Editing a nanobody against a DUF551 domain-containing protein

The starting design is a 117-residue nanobody, and the model cannot place it on its target with any confidence. That target is a DUF551 domain-containing protein from Enterobacteriaceae, and the sequence used may be just one domain of it. Every structure and outcome here comes from a structure prediction model, and none from the lab.

Target sequence: MEWIKCSERMPDDTQMVWAFSQGEIVAAYWNYVMCPIEYKKYRAFTYLSGSLLEHVTHWMPLPEPPSE

Starting design: QVQLVESGGGLVQAGDSLRLSCAASGRTVSFYYMGWFRQAPGKERERVASINSGLRSIDYADSVKGRFTISRDNAKRTLYLQMNTLKPEDTAVYYCAAVDYDLYDYWGQGTQVTVSS

This is the structural model for those sequences.
Amino acid sequence: MEWIKCSERMPDDTQMVWAFSQGEIVAAYWNYVMCPIEYKKYRAFTYLSGSLLEHVTHWMPLPEPPSE
Amino acid sequence: QVQLVESGGGLVQAGDSLRLSCAASGRTVSFYYMGWFRQAPGKERERVASINSGLRSIDYADSVKGRFTISRDNAKRTLYLQMNTLKPEDTAVYYCAAVDYDLYDYWGQGTQVTVSS
């Protein structure tokens, strides 16, 4: 598996990803978030807690779960 | 306990300039969104200018484009609004607002700007 540059391609839909941000690998979501002041929904990377994760330059899909 | 405190409002004449400041105090948090809003008597509160680092955008209301400039310092804890060529229509209470990375919003108490003709 290889890193995908955010400048080249973003994830297709809501999913968990490995995100590379400011020299660190972070387990993240690519998800919809709502701005509470302007009530505007947009796509963003978040930590698993739901907090916004900024400065993501690369991402990678998580592996498929093991089969039974 | 994060507090936003506006300053720099006052009474000025049309054509004058003012610079509003908004300082964050208390617990250290980073904001991805900071903005200036205003509300005149009998009107709904409106966005004047905003910085959204998540969208990498700066936005202005049409009525202030070319006259007002939003900026913030490197620490991202102080927000400014430079207001040039003020008009009586700019008379309002101006509010600072911010959103942190946990998506909690914060509002200041407001500062009055009054522009006489």
């Amino acid at each position: 598996m290889e890193w995908i540059k955010c400048s080249e391609r973003m994830p297709d839909d809501t999913q968990m990803v490995w995100a590379f941000s400011q020299g660190e690998i972070v387990a993240a979501y690519w998800n919809y978030v709502m701005c509470p002041i302007e009530y505007k929904k947009y796509r963003a990377f978040t930590y698993l807690s739901g907090s916004l994760l900024e400065h993501v330059t690369h991402w990678m899909p998580l592996p498929e779960p093991p089969s039974e | 306990q994060v507090q936003l405190v506006e300053s720099g409002g006052g009474l000025v004449q049309a054509g004058d300039s003012l610079r509003l400041s908004c300082a964050a105090s208390g617990r250290t948090v980073s904001f991805y969104y900071m903005g200036w809003f205003r509300q005149a008597p009998g009107k709904e509160r409106e966005r004047v200018a905003s910085i959204n680092s998540g969208l990498r955008s700066i936005d202005y209301a049409d009525s202030v484009k070319g006259r007002f400039t939003i900026s913030r310092d490197n620490a991202k804890r102080t927000l400014y609004l430079q207001m040039n060529t003020l008009k009586p229509e700019d008379t309002a209470v101006y509010y600072c607002a911010a959103v942190d990375y946990d998506l909690y919003d914060y509002w200041g108490q407001g500062t009055q700007v009054t522009v006489s003709s």

Residues are numbered sequentially along each chain, without an antibody numbering scheme. Edits are always to the binder, and CDR1, CDR2 and CDR3 are its three variable loops. Each trial is built on the best design so far and compared with it.

The first trial puts phenylalanine in place of Tyr33 in CDR1, and the edit is computed to be about neutral. It keeps the aromatic ring and removes the hydroxyl. Neither version has a reliable position on the target, so this says little about whether the hydroxyl could be useful. The edit is not kept.

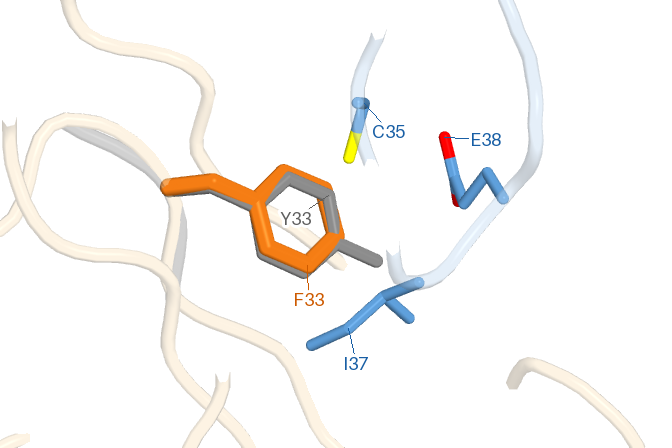
Phenylalanine in place of Tyr33 near target Cys35, Ile37 and Glu38, with the old binder laid onto the new pose, the old side chain gray, the new one orange and target residues blue. Dashes in these pictures mark polar contacts in a single prediction; some don't hold up in repeat predictions, and the text doesn't count them.

Trial 2 combines glycine in place of Tyr33 with threonine in place of Ala98 and isoleucine in place of Val99, both in CDR3. The result is expected to be a weaker binder and is dropped. Glycine removes a large side chain and loosens the backbone, while the other edits add bulk. With the placement still uncertain, none can be singled out.

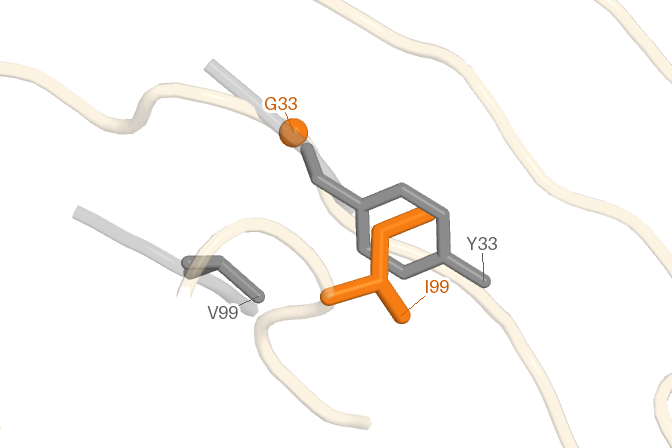
Glycine in place of Tyr33 and isoleucine in place of Val99, with the old binder laid onto the new pose and no target residue near enough to draw.

With lysine in place of Tyr101 in CDR3, trial 3 is expected to bind about as well as the starting design. Trading a ring for a flexible, positively charged chain does not settle the binder anywhere, and Tyr101 stays.

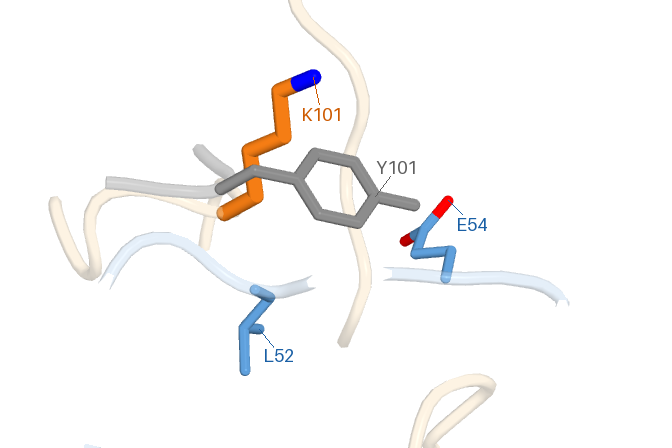
Lysine in place of Tyr101, with target Leu52 and Glu54.

Trial 4 puts lysine in place of Tyr32 in CDR1, which is computed to be unfavorable. The side chain stays long but gains a positive charge. There are no dependable contacts to explain the loss, and the edit is discarded.

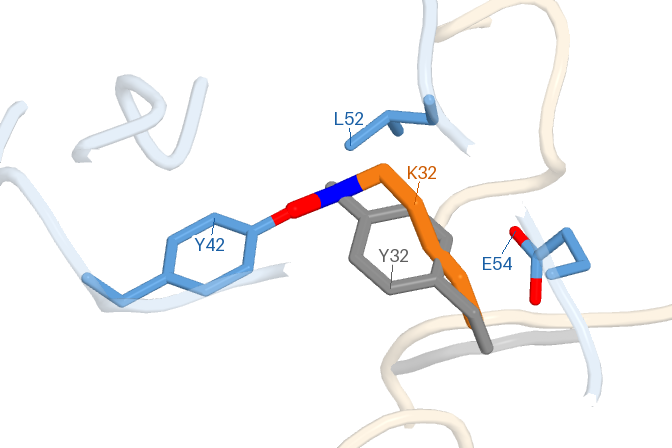
Lysine in place of Tyr32 near target Tyr42, Leu52 and Glu54, with the old binder laid onto the new pose.

In trial 5, phenylalanine in place of both Tyr32 and Tyr33, together with asparagine in place of Ser50 in CDR2, gives what is expected to be a weaker binder. The placement remains unresolved. Phe33 alone was neutral, which suggests that the cost involves the other edits or their combination. None is kept.

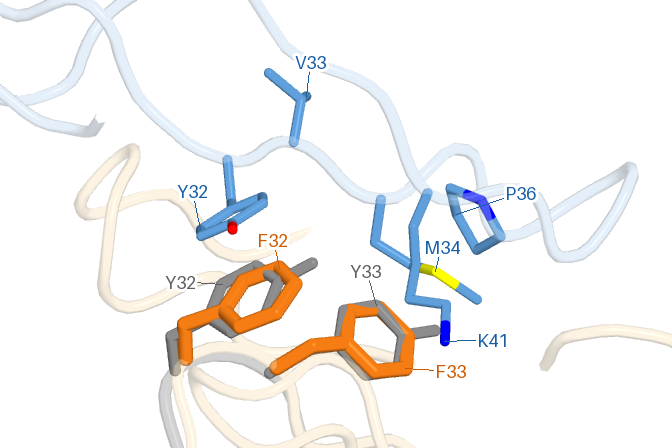
Phenylalanine in place of Tyr32 and Tyr33 near target Tyr32, Val33, Met34, Pro36 and Lys41, with the old binder laid onto the new pose.

Trial 6 tries serine in place of Tyr101, and the computed effect is negligible. A small polar side chain fares like tyrosine or lysine here, at least while the binder has no defined seat on the target. The starting design stays.

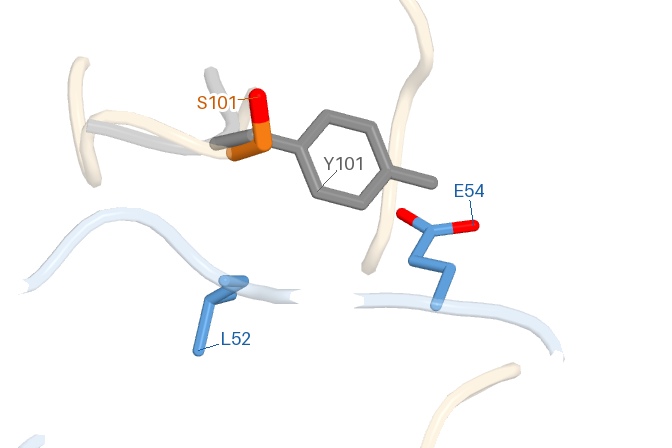
Serine in place of Tyr101, with target Leu52 and Glu54.

Trial 7 has lysine in place of Ser53 in CDR2, isoleucine in place of Tyr101 and leucine in place of Asp105 in CDR3. Together they are computed to be neither favorable nor unfavorable. Making the loops more positive and adding aliphatic surface yields no trustworthy interface, and the set is left behind.

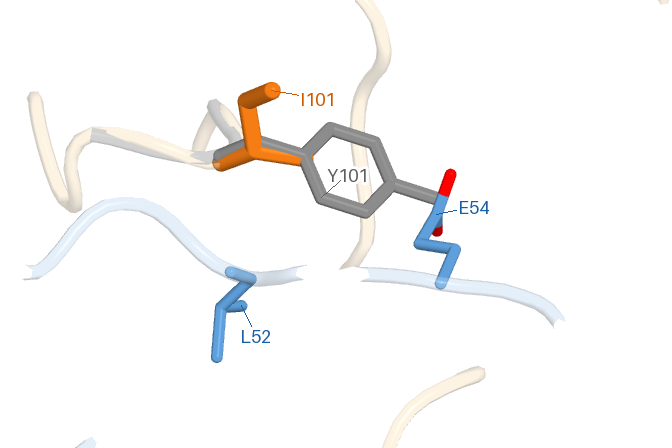
Isoleucine in place of Tyr101, with target Leu52 and Glu54.

Tyrosine in place of Ser50, in trial 8, leaves predicted binding about where it was. The ring offers much more surface than serine, but the model still finds no convincing way to dock the binder. Ser50 is retained.

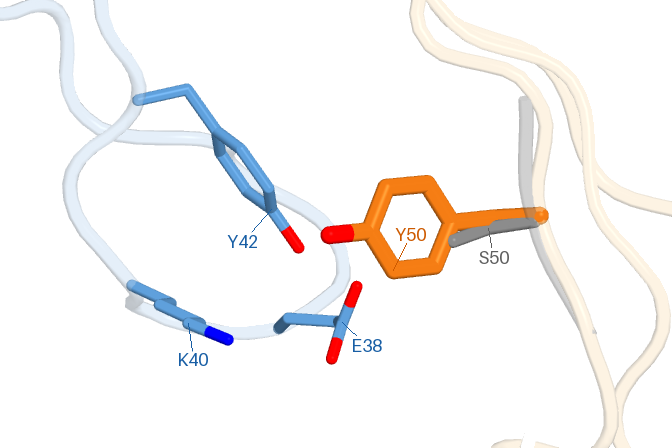
Tyrosine in place of Ser50 near target Glu38, Lys40 and Tyr42, with the old binder laid onto the new pose.

Trial 9 brings proline in place of Tyr32, tryptophan in place of Ser53 and asparagine in place of Leu103 in CDR3. The combination is computed to be unfavorable and is dropped. It constrains the CDR1 backbone, adds bulk to CDR2 and makes CDR3 more polar. Any of these could matter, and there are no reliable contacts to decide among them.

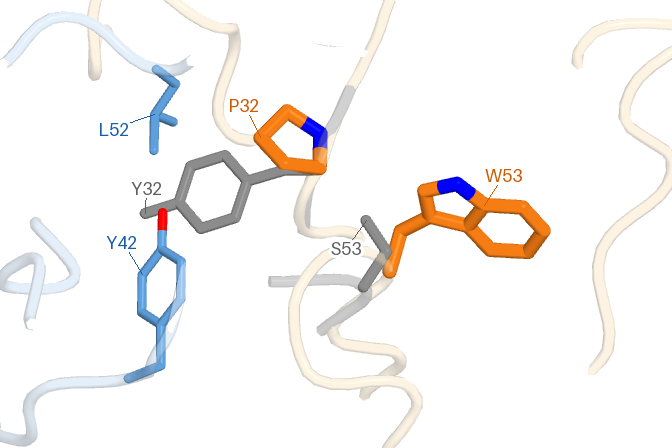
Proline in place of Tyr32 and tryptophan in place of Ser53 near target Tyr42 and Leu52, with the old binder laid onto the new pose.

For trial 10, isoleucine in place of Tyr32 is expected to make neither a stronger nor a weaker binder. A branched hydrophobic side chain leaves the placement as uncertain as the ring did, and it is not adopted.

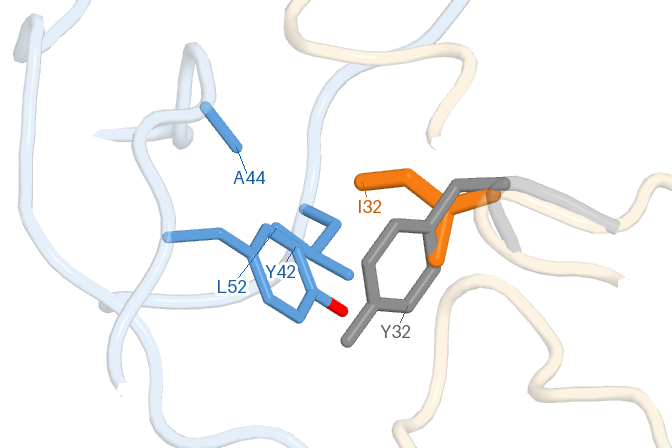
Isoleucine in place of Tyr32 near target Tyr42, Ala44 and Leu52, with the old binder laid onto the new pose.

Trial 11 tests lysine in place of Ser53 on its own, and the edit is computed to be roughly neutral. As in trial 7, the added positive charge does not anchor the binder, so the starting design remains the best design so far.

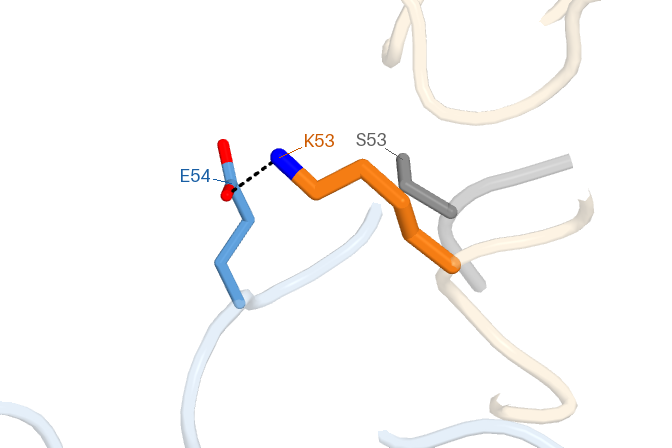
Lysine in place of Ser53, with target Glu54.

In trial 12, aspartate in place of Tyr32 is expected to give a stronger binder. The model now settles on a placement, with Asp32 hydrogen-bonded to the target's Tyr42 and resting against its Leu52. A carboxylate is a good acceptor for a tyrosine hydroxyl. A short side chain may also fit here more easily than tyrosine, lysine or isoleucine, although this trial cannot separate size from chemistry.

This becomes the best design so far, and the rest of its interface can now be read. The binder's Tyr101 makes a backbone-to-backbone hydrogen bond with target Leu52 and lies against Leu52, Leu53 and Glu54. The binder's Asp105 sits against a second target loop, at Pro36 and Ile37.

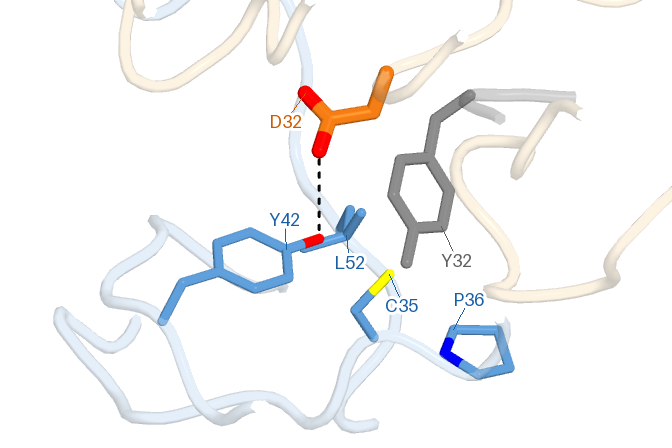
Aspartate in place of Tyr32, with target Cys35, Pro36, Tyr42 and Leu52.

Trial 13 puts alanine in place of Asp32, phenylalanine in place of Tyr101 and glycine in place of Asp105, and the set is computed to be favorable. Ala32 gives up the hydrogen bond to target Tyr42 and only grazes Leu52. Phe101 keeps the backbone bond and the packing on target Leu52 and Glu54, but no longer lies against Leu53. Gly105 just brushes target Pro36 and Ile37. Elsewhere, the binder's Tyr33 loses contact with target Cys35, and its Arg47 is no longer close to the like-charged target Lys40.

Lost contacts alone do not explain a gain. Plausibly it helps to take two carboxylates away from hydrophobic target residues, since burying a charge costs it its water, and to ease the repulsion at Arg47. No single edit can take the credit, but the bond to Tyr42 is evidently dispensable in this combination. All three edits are carried forward.

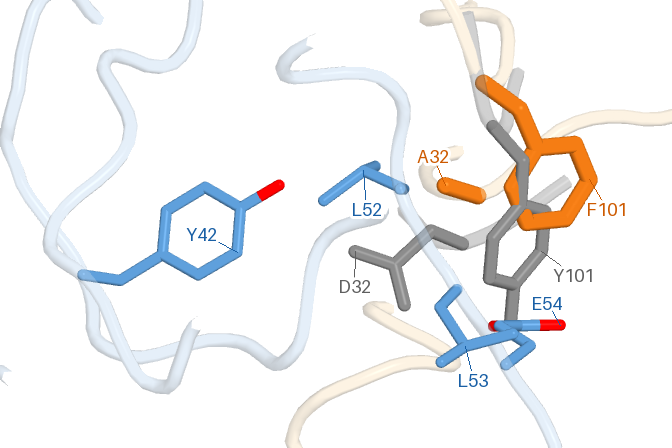
Phenylalanine in place of Tyr101 and alanine in place of Asp32, with target Tyr42, Leu52, Leu53 and Glu54.

Trial 14 combines tryptophan in place of Tyr33, lysine in place of Phe101 and threonine in place of Asp102 in CDR3. A much weaker binder is expected. Tyr33 packed against target Ile37 and Glu38 and hydrogen-bonded to Glu38, whereas Trp33 keeps only Ile37. Lys101 preserves the backbone bond and the contact with target Glu54 but stops packing against Leu52. Thr102 hardly reaches target Ser51, with which Asp102 made a hydrogen bond.

A new hydrogen bond from the binder's Ser53 to target Glu54 does not make up the difference. The cost probably reflects lost hydrogen bonds and hydrophobic packing, in unknown shares, and the edits are dropped. Lys101 looked harmless in trial 3, but that design had no settled interface to lose.

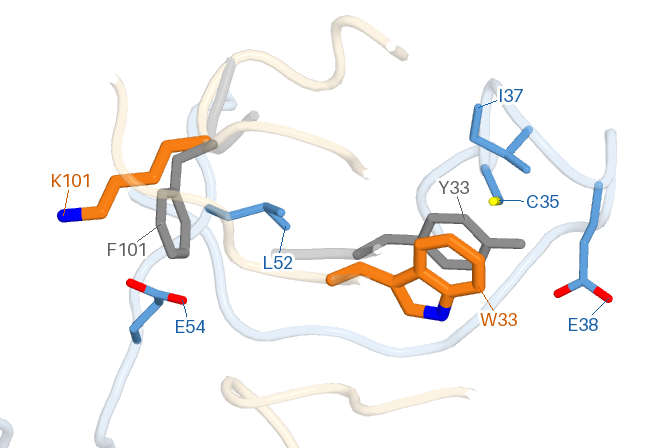
Lysine in place of Phe101 and tryptophan in place of Tyr33, with target Cys35, Ile37, Glu38, Leu52 and Glu54.

Tryptophan in place of Val99, in trial 15, is computed to be strongly unfavorable. Valine nestles against target Pro36 and Ile37, a hydrophobic match. With tryptophan the model can no longer place the binder reliably, probably because the double ring is too large for the space. Val99 stays.

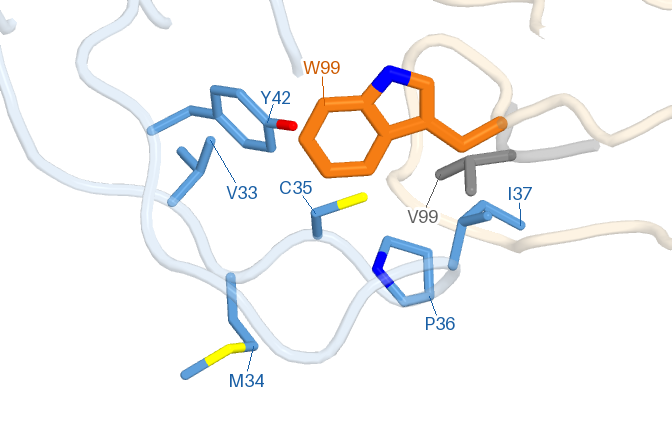
Tryptophan in place of Val99, with target Val33, Met34, Cys35, Pro36, Ile37 and Tyr42.

Trial 16 puts isoleucine in place of Val99, and this design is expected to be a weaker binder. Isoleucine packs against the same target residues, Pro36 and Ile37, so the contacts do not explain the decline. Taken with the larger loss for tryptophan, it suggests a snug site where even one extra carbon has a cost. The edit is not kept.

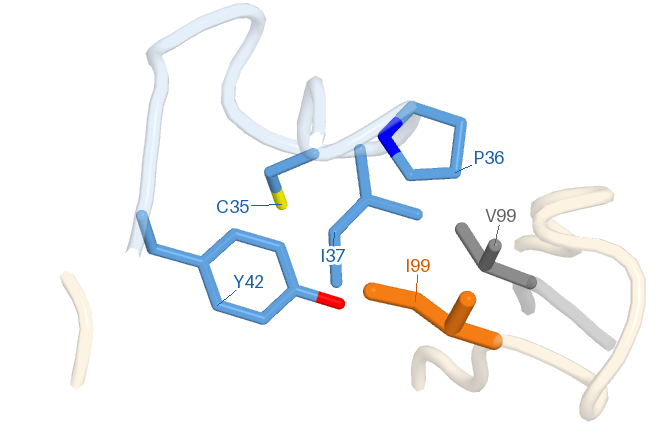
Isoleucine in place of Val99, with target Cys35, Pro36, Ile37 and Tyr42.

Trial 17 edits CDR3 with proline in place of Phe101, aspartate in place of Tyr104 and isoleucine in place of Tyr106. The result is expected to be a far weaker binder, and its placement becomes uncertain. The two tyrosines had only glancing contacts, with target Pro36 and Ile37 respectively, while Phe101 supplied packing and the backbone bond to target Leu52. Proline has no amide hydrogen and restricts the backbone, which makes it a natural suspect. The tyrosines may also help shape the loop, however, so the cause is not isolated. All three edits are discarded.

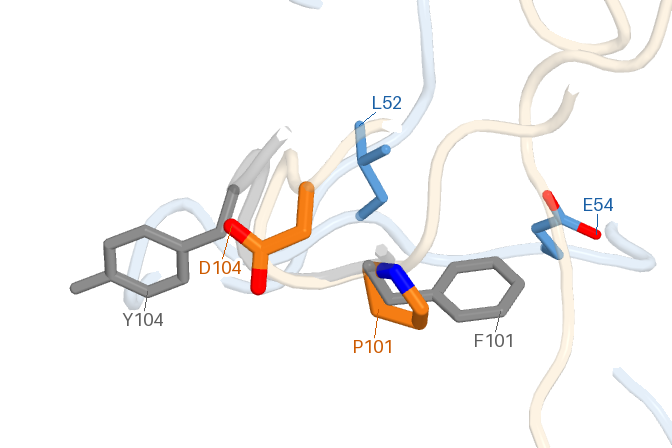
Proline in place of Phe101 and aspartate in place of Tyr104, with target Leu52 and Glu54.

In trial 18, valine in place of Gly54 in CDR2 is computed to be favorable. Glycine made no lasting contact with the target, whereas valine packs against its Leu52. The binder's neighboring Ser53 also gains a hydrogen bond to target Glu54. Covering more of the leucine with a compact hydrophobic side chain is a likely source of the gain, perhaps helped by that bond. The edit is kept.

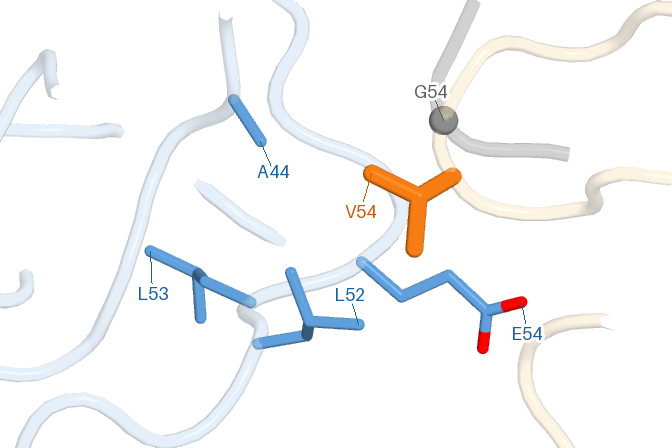
Valine in place of Gly54, with target Ala44, Leu52, Leu53 and Glu54.

The design from trial 18 is the best overall, carrying Ala32, Val54, Phe101 and Gly105. It is expected to be a far stronger binder than the starting design, though the model is only moderately confident of its interface.

Final design: QVQLVESGGGLVQAGDSLRLSCAASGRTVSFAYMGWFRQAPGKERERVASINSVLRSIDYADSVKGRFTISRDNAKRTLYLQMNTLKPEDTAVYYCAAVDFDLYGYWGQGTQVTVSS

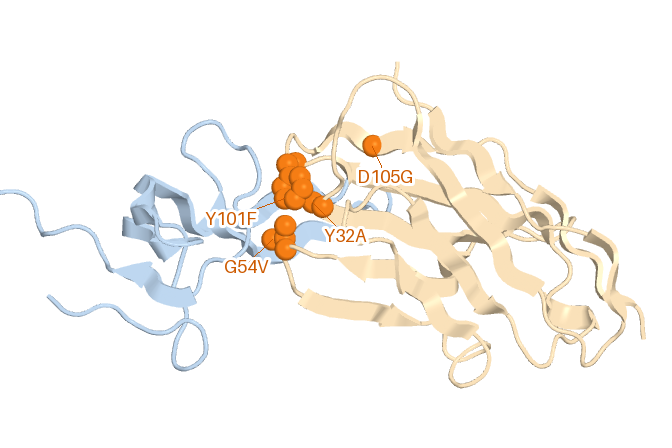
The whole final complex, with the target pale blue, the binder pale orange and side chains that differ from the start shown as orange spheres.

The predictions favor a binder that covers two hydrophobic spots on the target. At target Leu52, the binder's Val54, Phe101 and Leu103 supply nonpolar packing, and Phe101 adds a backbone hydrogen bond. Nearby, binder Leu103 also meets target Val33, and binder Leu55 meets target Tyr42. At target Pro36 and Ile37, a side chain no larger than valine is favored at binder position 99, while the binder's Tyr33, Ala97 and framework residues Phe37 and Trp107 gather around Ile37.

Polar partners border these spots. Target Glu38 takes a hydrogen bond from binder Tyr33 and a salt bridge from Arg47. Target Glu54 pairs in the same ways with binder Ser53 and Lys76, and target Ser51 hydrogen-bonds to binder Asp102. Many of these residues were never edited alone, so their roles rest mainly on the modelled structure.

The predictions also favor a small residue at binder position 32 and, in combination, uncharged ones at 32 and 105. They weigh against extra bulk at 99, against lysine at 32, and against sets of edits that disturb the backbone or packing at 101 or give up the hydrogen bonds of Tyr33 and Asp102.